# Designing a minibinder against a Streptomyces DUF6197 protein

The target is a DUF6197 family protein from an unclassified Streptomyces, or possibly one domain of it: MNPTLPTNPPDDVAVSELPAALRVRPLVIHANTVEATLTEAAWLLRTRGHWQGGSCPDASNREMCIPQWLRPMSIVAAIKCAVSGDPQSDSLIADNALAVVALSLADKPQYGDIFSLEEHIDSWGNEPDRSTDDVVAMLEHLTATLGRAA

The starting design is a 66-residue minibinder: NPSIEERLYIAIRAYQKGNTEPIEEFLSQYSIEELEKMVEELEGSENFVWLGAQFKEAVREYKERR

This is the structural model for those sequences.
């Protein structure tokens, strides 16, 4: 198992409930455009689940033995993960994708710095009635809009 | 070697954390005309539009200080 930036996880990953679809599809990571990043983030959220209240369960890695990229994730974490394979790693393309998402939401962010934009997305995602389906639909709609604007 | 966009990104992130030294160093390497062209090019790409918007604000502030 590669503990930092896995591209194809070994079969010895210890999550017995992992859906078979996750084991069949090769992981597509290191997206290098906003459109590709949001496509992959939607797939991660659909297949891993949407996490509320933080980037992922056990963010300090004290208890869970599986990599964070196999855990449920926040929207922000999934976008970061789509670029680097690490749901906690900042990057140029992830930040631009985050801005595209934050600005697409019905309520607009007050400030344009990346910390404010992340907080804005987290606030939307952490609403109690916000389902994984809602989050995936939002990202897929936005990605489809970007593809048509070409 | 990091691209000019990645170098700028590092400087913008530092600036947003309160460390102005990297963005001031970046800005000092170019003329105002060059900086404005860079803003336009970044804002023209959906992959860098956020970076361009943040850089545009930094360039505006830089011009006001001169």
């Amino acid at each position: 198992m590669n503990p930092t930036l896995p591209t194809n996880p070994p079969d010895d990953v210890a999550v017995s409930e992992l859906p078979a679809a996750l084991r069949v599809r090769p992981l597509v990571i290191h997206a290098n455009t906003v459109e590709a990043t949001l496509t992959e983030a939607a797939w991660l959220l659909r297949t891993r689940g949407h996490w509320q209240g933080g980037s992922c369960p056990d963010a300090s890695n004290r208890e869970m033995c599986i990599p964070q990229w196999l855990r449920p994730m926040s929207i922000v974490a999934a976008i970061k993960c789509a670029v680097s394979g690490d749901p906690q790693s900042d990057s140029l393309i992830a930040d631009n994708a985050l801005a595209v998402v934050a600005l697409s939401l019905a309520d607009k962010p007050q400030y344009g710095d990346i910390f404010s934009l992340e907080e804005h997305i987290d606030s939307w995602g952490n609403e109690p009635d916000r389902s994984t389906d809602d989050v995936v639909a939002m990202l897929e709609h936005l990605t489809a809009t970007l593809g048509r604007a070409a | 070697n990091p691209s000019i966009e990645e170098r700028l990104y590092i400087a913008i992130r530092a600036y947003q954390k309160g460390n102005t030294e990297p963005i001031e160093e970046f800005l000092s390497q170019y003329s105002i005309e060059e900086l404005e062209k860079m803003v336009e090019e970044l804002e023209g790409s959906e992959n860098f539009v956020w970076l361009g918007a943040q850089f545009k604000e930094a360039v505006r502030e830089y011009k006001e200080r001169r």

The site on the target combines a helical stretch carrying L92, I93, D95, N96 and A99 with neighbouring patches at T33 and V34, at D90 and S91, and from G112 to F115. The binder faces it with helix 1, helix 4 and the loop leading into helix 4. All structures and outcomes here are predictions from a model, and none has been checked by experiment.

Each trial edits the best binder so far, called the template, and is compared with it.

## The binder's loop and nearby helices

Q: Loop residue F48 rests against the target's L92. What does F48->Y do?

A: The design ranks higher and becomes the template. Y48 keeps the L92 contact and also reaches the target's I93, while the binder's E46 no longer lies close to the like-charged target E35. The extra packing or the eased repulsion could explain the gain.

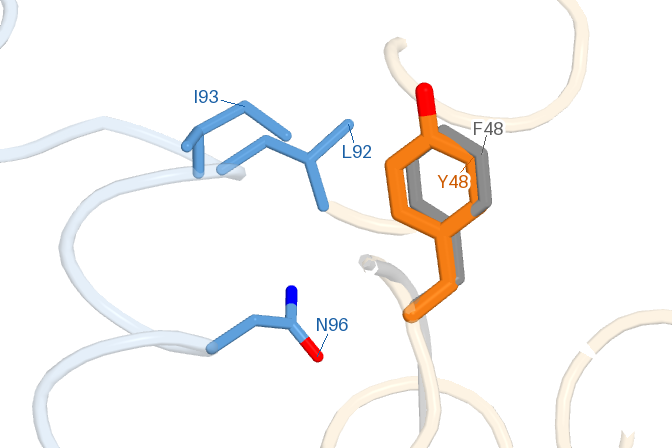
F48->Y, with the old side chain in gray, the new one in orange, and target residues L92, I93 and N96 in blue. The close-ups each come from a single predicted structure, whose polar contacts are dashed; the text goes by what most predictions agree on, which may be fewer bonds.

Q: E5 in helix 1 only grazes the target's L92. W50 in helix 4 lies against target D95, N96, A99 and I114, and hydrogen-bonds to N96 and the G112 backbone. How do E5->T and W50->Y fare together?

A: The variant ranks far lower, and the model cannot place it reliably on the target. Tyrosine may be a poor substitute for the broad tryptophan ring and its NH donor, but either edit could be responsible.

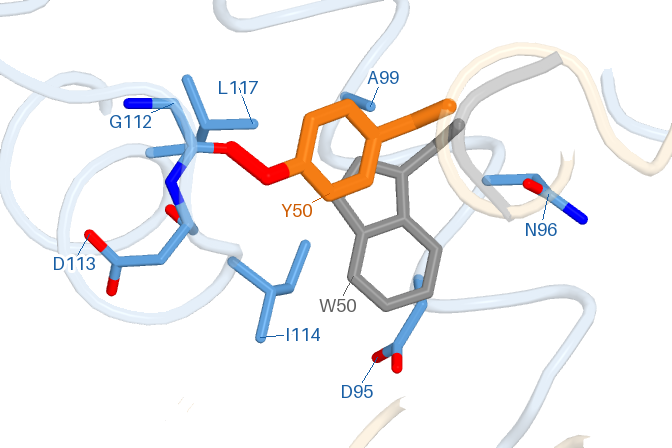
W50->Y near target D95, N96, A99, G112 and I114.

Q: E6 in helix 1 leans on the target's L92, and Y48 touches both L92 and I93. What follows from E6->H with Y48->H?

A: The modelled interaction gets weaker, so neither edit is kept. H6 only brushes L92, and H48 keeps L92 but loses I93. Thinner coverage of this hydrophobic patch is a plausible cause, though the two contributions cannot be separated.

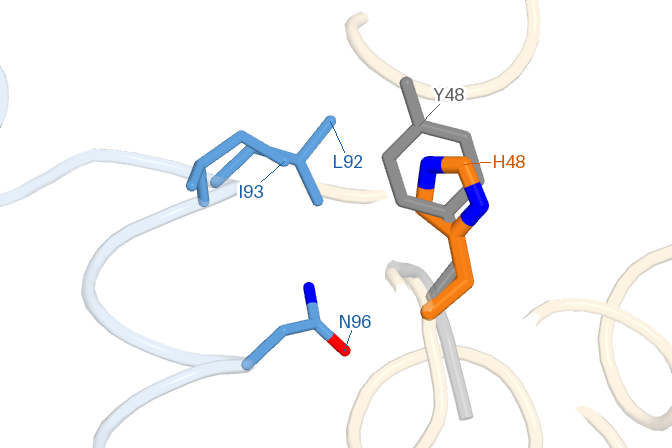
Y48->H beside target L92, I93 and N96.

## Loop positions 45 to 48

Q: S45 has no lasting contact with the target. Does S45->D matter?

A: The ranking is essentially unchanged, and the template keeps S45. D45 finds no steady partner either, which probably explains the indifference. The binder's E46 returns to the vicinity of target E35 at no evident cost, suggesting that this repulsion is minor.

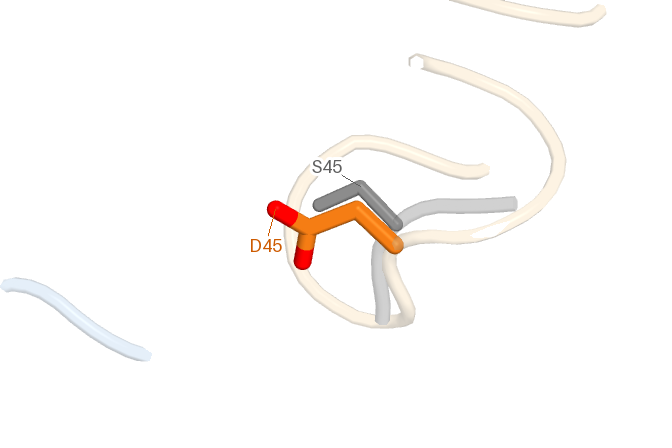
S45->D, with no target residue close enough to be drawn.

Q: E46 sits at the fringe of the target's V34, L146 and A150. What is the effect of E46->V?

A: This design is expected to be a stronger binder and takes over as the template. V46 lightly touches target V34, N96, V100 and L146, while Y48 gives up its contact with I93. These surroundings are mostly hydrophobic, so a nonpolar side chain probably suits them better than a carboxylate, which prefers to stay in water.

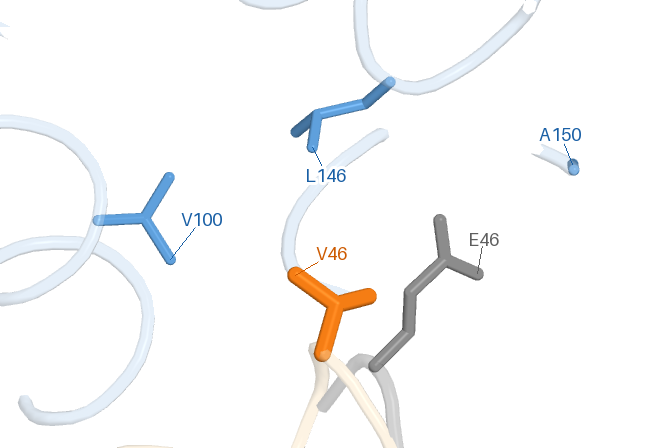
E46->V near target V100, L146 and A150.

Q: N47 lies against the target's T33 and hydrogen-bonds to the V34 backbone, while its own backbone bonds to target N96. What happens with N47->L?

A: The design drops far down the ranking and has no dependable bound arrangement. Leucine is similar in size to asparagine, but its side chain cannot form hydrogen bonds. The likely cost is the link to the V34 backbone, which may hold the loop in position.

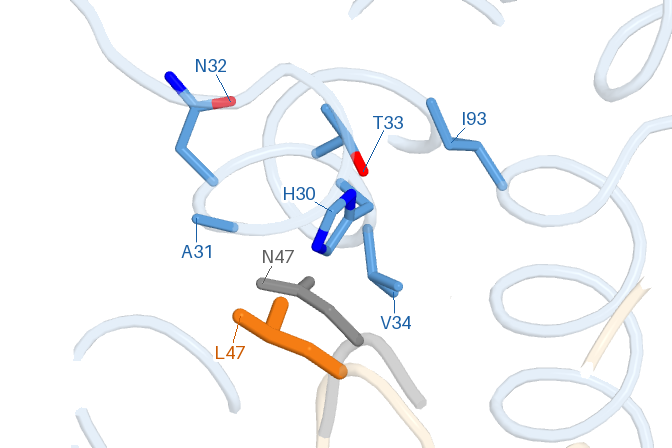
N47->L beside target N32, T33, V34 and I93.

Q: In the current template, Y48 contacts just the target's L92. How does Y48->H do by itself?

A: It ranks about level with the template, which retains Y48. H48 still meets L92, so a smaller ring appears adequate here. This casts suspicion on E6->H in the earlier pair, although that template differed: it had E46, and its Y48 had an I93 contact to lose.

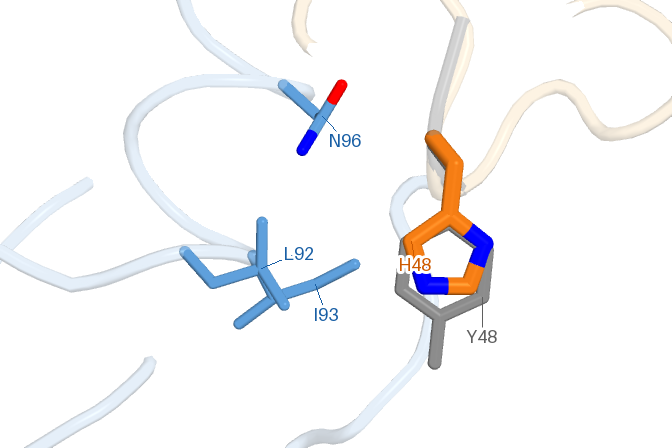
Y48->H in the V46 template, with target L92, I93 and N96.

## Around the target's L92, D95 and V34

Q: Y9 in helix 1 covers target S91, L92 and D95, hydrogen-bonding to D95 and the S91 backbone. L51 in helix 4 touches target L92 and bonds to N96 through its backbone. What comes of Y9->E with L51->A?

A: A much weaker binder is expected, and its placement is uncertain. Glutamate would bring negative charge toward D95, and alanine would leave L92 less covered. Either could account for the loss.

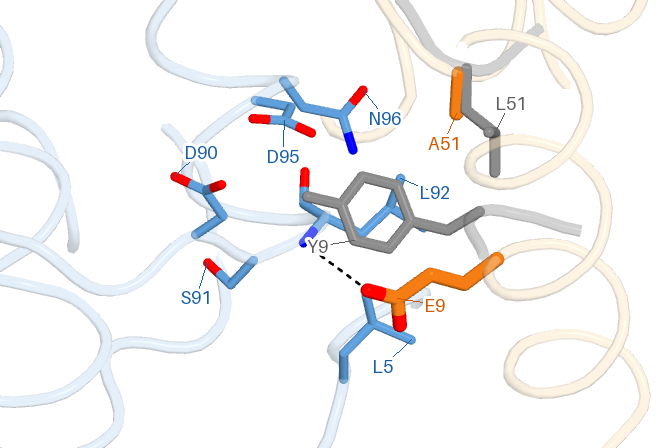
Y9->E and L51->A around target S91, L92, D95 and N96.

Q: With L51 nestled against the target's L92, what does L51->Y do alone?

A: The variant ranks far below the template, and the model settles on no trustworthy complex. A rigid aromatic ring may not fit the space that branched leucine fills, either at the interface or within the binder's own fold.

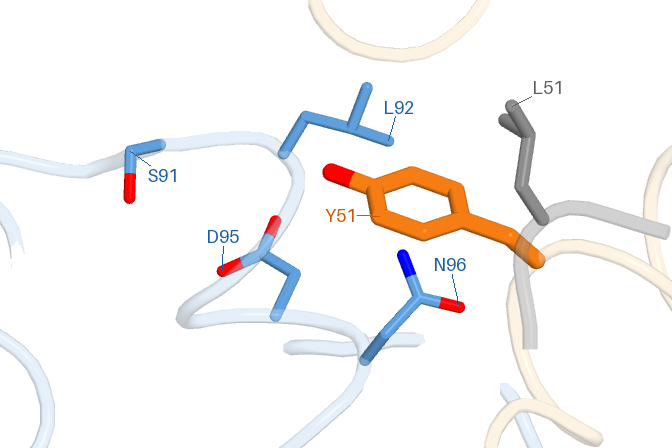
L51->Y laid onto the template's pose, near target S91, L92, D95 and N96.

Q: E6 touches the target's L92. R13, also in helix 1, contacts target D90 and I114 and forms salt bridges with D90 and D95. What about E6->R with R13->W?

A: The modelled interaction gets much weaker, with no well-defined docking position. Tryptophan cannot supply the positive charge that complements the aspartates, which is a likely explanation. The charge reversal at position 6 may also contribute.

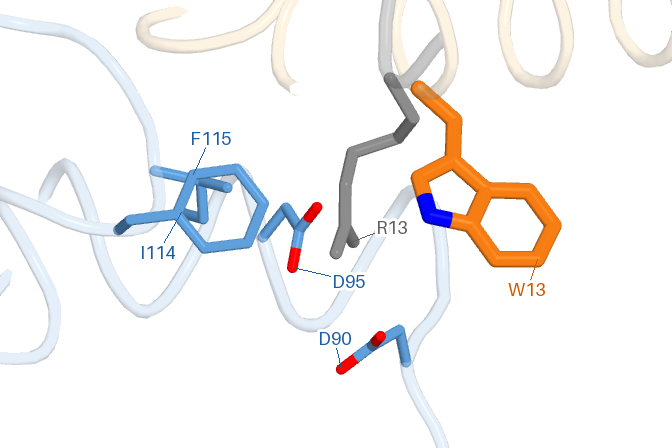
R13->W laid onto the template's pose, near target D90, D95, I114 and F115.

Q: Y9 hydrogen-bonds to the target's S91 and D95, and N47 to its V34 backbone and N96. How does the design respond to Y9->F with N47->Q?

A: It ranks much lower. F9 still covers S91, L92 and D95 but, lacking a hydroxyl, bonds to none of them. Q47 keeps the asparagine's contacts and adds packing against V34 and a hydrogen bond to target E35. The missing hydroxyl is the more obvious suspect, though the longer glutamine could also strain the loop.

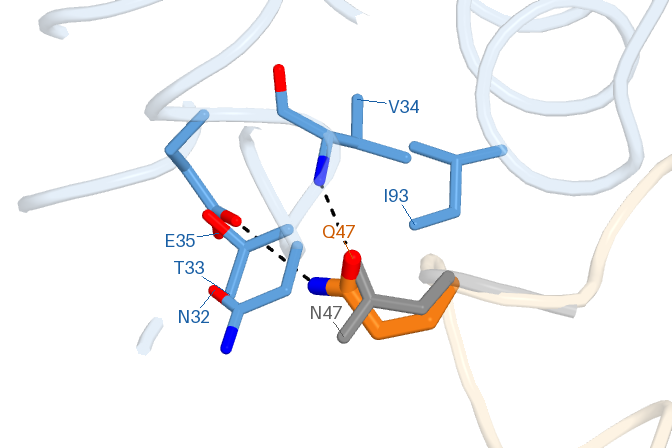
N47->Q beside target T33, V34 and E35.

Q: E5 makes only glancing contact with the target's L92. What does E5->A change?

A: The predicted binder is far weaker. A5 skims L92 much as glutamate does, and farther along helix 1, Q16 loses its hydrogen bond to the target's I114 backbone. The local contacts do not explain so large a drop. The result also shows why W50->Y cannot be blamed outright in the earlier pair, which replaced E5 too.

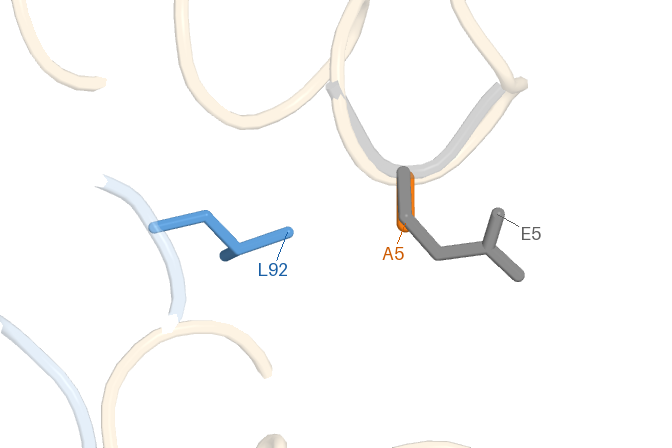
E5->A next to target L92.

Q: Y9 spans the target's S91, L92 and D95, while N47 sits at its T33 and V34. Where do Y9->K and N47->I leave the design?

A: It falls far behind the template in rank, without a credible bound position. Lysine could in principle pair with D95, but it lacks tyrosine's flat ring. Isoleucine, like leucine, offers no side-chain bond to the V34 backbone, so that edit alone might be enough.

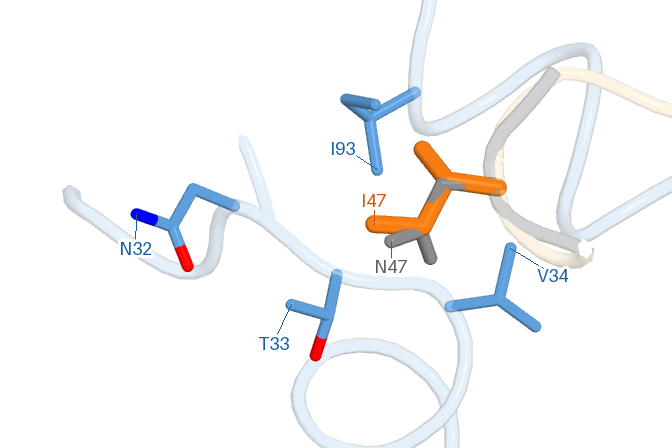
N47->I laid onto the template's pose, near target N32, T33, V34 and I93.

Q: L51 meets the target's L92 with its side chain and N96 with its backbone. What is the result of L51->F?

A: The modelled interaction gets far weaker. F51 preserves both contacts, but on helix 1, E5 takes the place of E6 against L92. That shift hints that the ring disturbs how the helices sit, though the contacts give no clear cause. Together with the tyrosine result, it suggests that position 51 has little room for an aromatic ring.

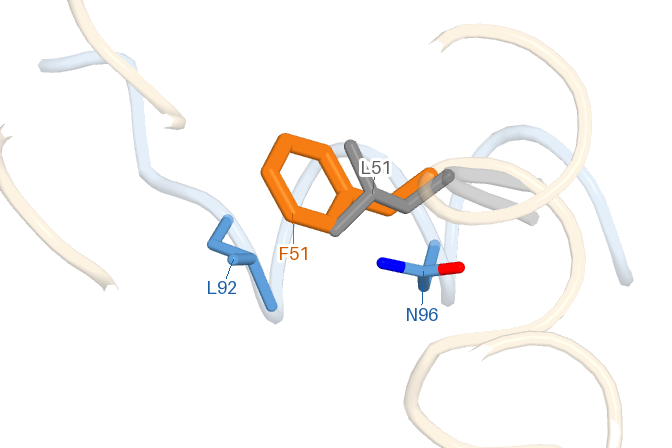
L51->F beside target L92 and N96.

Q: E6 rests against the target's L92, and N47 bonds to its V34 backbone. How do E6->K and N47->V perform together?

A: The pair ranks far lower, and the model is unsure where the binder goes. Valine is another nonpolar replacement for N47, so loss of the V34 bond is again plausible. The separate effect of lysine at position 6 remains unknown.

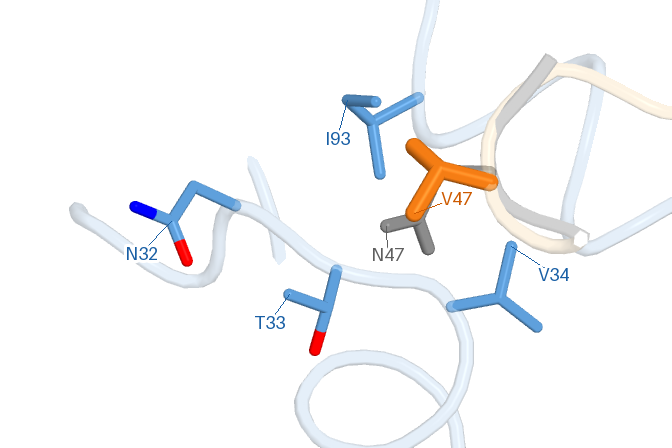
N47->V laid onto the template's pose, near target N32, T33, V34 and I93.

## Helix 1 and the loop, from target F115 to T33

Q: Q16 in helix 1 touches the target's D113 and hydrogen-bonds to the I114 backbone. Y48 lies against target L92. What do Q16->I and Y48->A do?

A: The variant is expected to be a much weaker binder. I16 contacts target F115 but loses D113 and the hydrogen bond. A48 leaves L92 and merely grazes target N96, and R13 loses touch with I114. Contacts thin out at separate parts of the site, so both edits may share the cost.

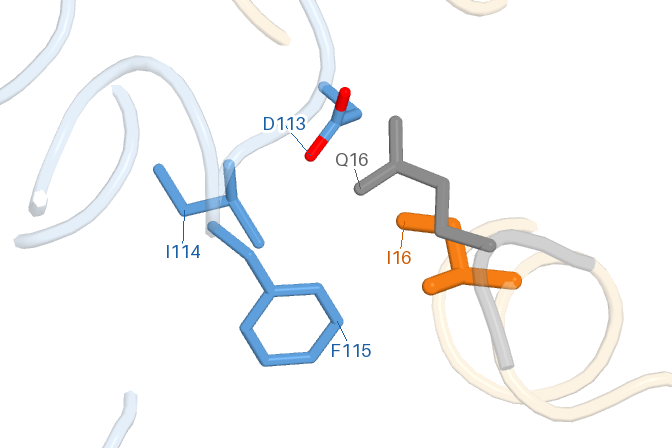
Q16->I beside target D113, I114 and F115.

Q: Q16 meets the target's D113 and I114 backbone, and V46 loosely borders its V34, N96, V100 and L146. What happens with Q16->N and V46->I?

A: The modelled interaction gets stronger, and both edits enter the template. N16 retains D113 and the bond to I114 while adding contact with target F115. I46 now sits firmly against V100. The shorter amide and the larger hydrophobic side chain may each fit more snugly, but neither is tested alone.

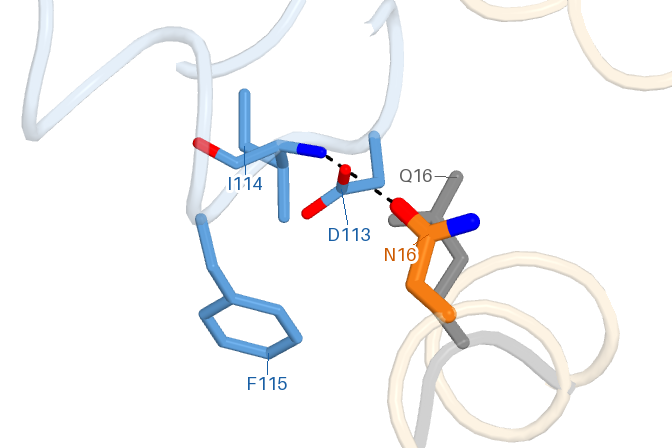
Q16->N beside target D113, I114 and F115.

Q: Y9 both covers and hydrogen-bonds to the target surface around S91, L92 and D95. What does Y9->V do on its own?

A: The design ranks far lower and cannot be positioned with any certainty. Valine has neither the reach nor the hydroxyl of tyrosine, and it is less favorable in a helix. This single edit shows that position 9 matters in the model, probably through both packing and hydrogen bonding.

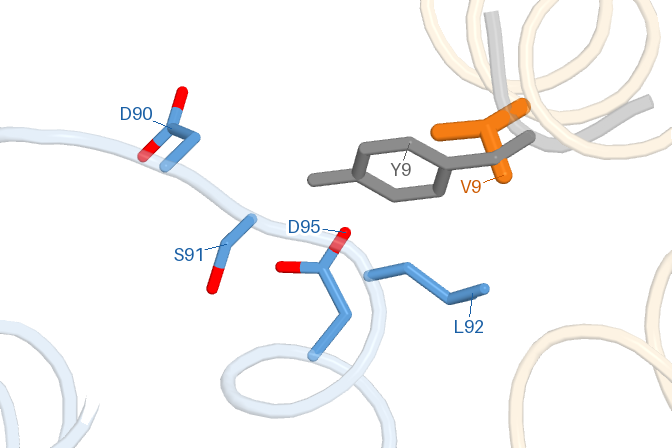
Y9->V near target D90, S91, L92 and D95.

Q: Y9 contacts the target's S91, L92 and D95, and N47 its T33, V34 and N96. What is the outcome of Y9->L with N47->D?

A: A far weaker binder is expected. L9 keeps only L92 and makes no hydrogen bonds, and E6 loses its own L92 contact. D47 reproduces the asparagine's contacts, including the bond to the V34 backbone. This points toward position 9, although the new charge at 47 may carry a cost too.

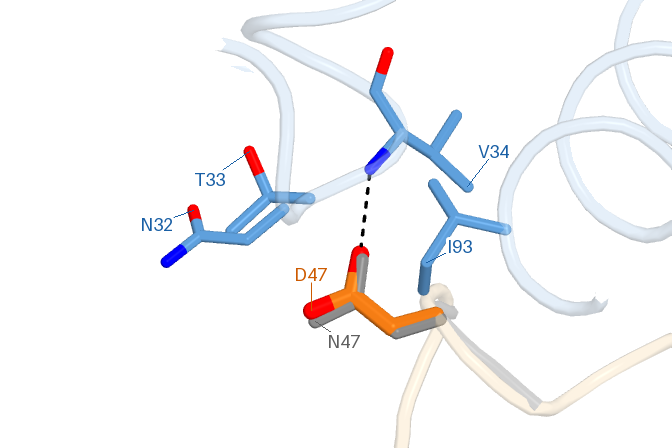
N47->D beside target N32, T33, V34 and I93.

## The whole interface

The best design overall carries Q16->N, E46->I (by way of valine) and F48->Y. It ranks far higher than the starting design, and the model is confident in its interface.

Its sequence is: NPSIEERLYIAIRAYNKGNTEPIEEFLSQYSIEELEKMVEELEGSINYVWLGAQFKEAVREYKERR

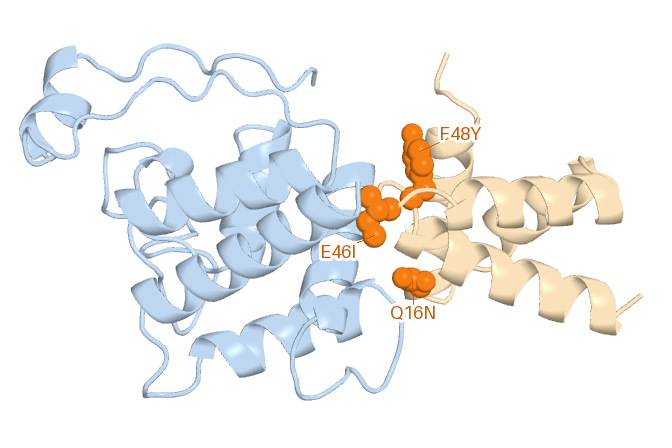
The final complex, with the target in pale blue, the binder in pale orange and the side chains that differ from the start as orange spheres.

What this target wants, according to the predictions, is a covered L92 surrounded by well-placed polar contacts. They favor tyrosine at binder position 9, with its ring across target S91, L92 and D95 and its hydroxyl available for hydrogen bonds. They favor leucine at 51 and a ring at 48, where tyrosine and histidine do about equally well in the V46 template.

In the loop, the model prefers a branched hydrophobic residue at 46, facing target V100, and asparagine at 47, bonding to the target's V34 backbone. The backbones of binder residues 47 and 49 to 51 bond to target N96. Along helix 1, the best design pairs R13 with target D90 and D95, places an amide at 16 by the target's I114 backbone, and rests K17 on target F115. Its W50 spans target D95, N96, A99 and I114 and, like Q54, bonds to the G112 backbone. R13 and W50 look worth keeping, though each is replaced only alongside another edit.

The predictions argue against aromatic rings at 51, nonpolar side chains at 47 and replacing Y9. They also favor leaving the binder's glutamates at 5 and 6 alone, with direct evidence for E5 despite its slight contact, and only paired edits to go on for E6.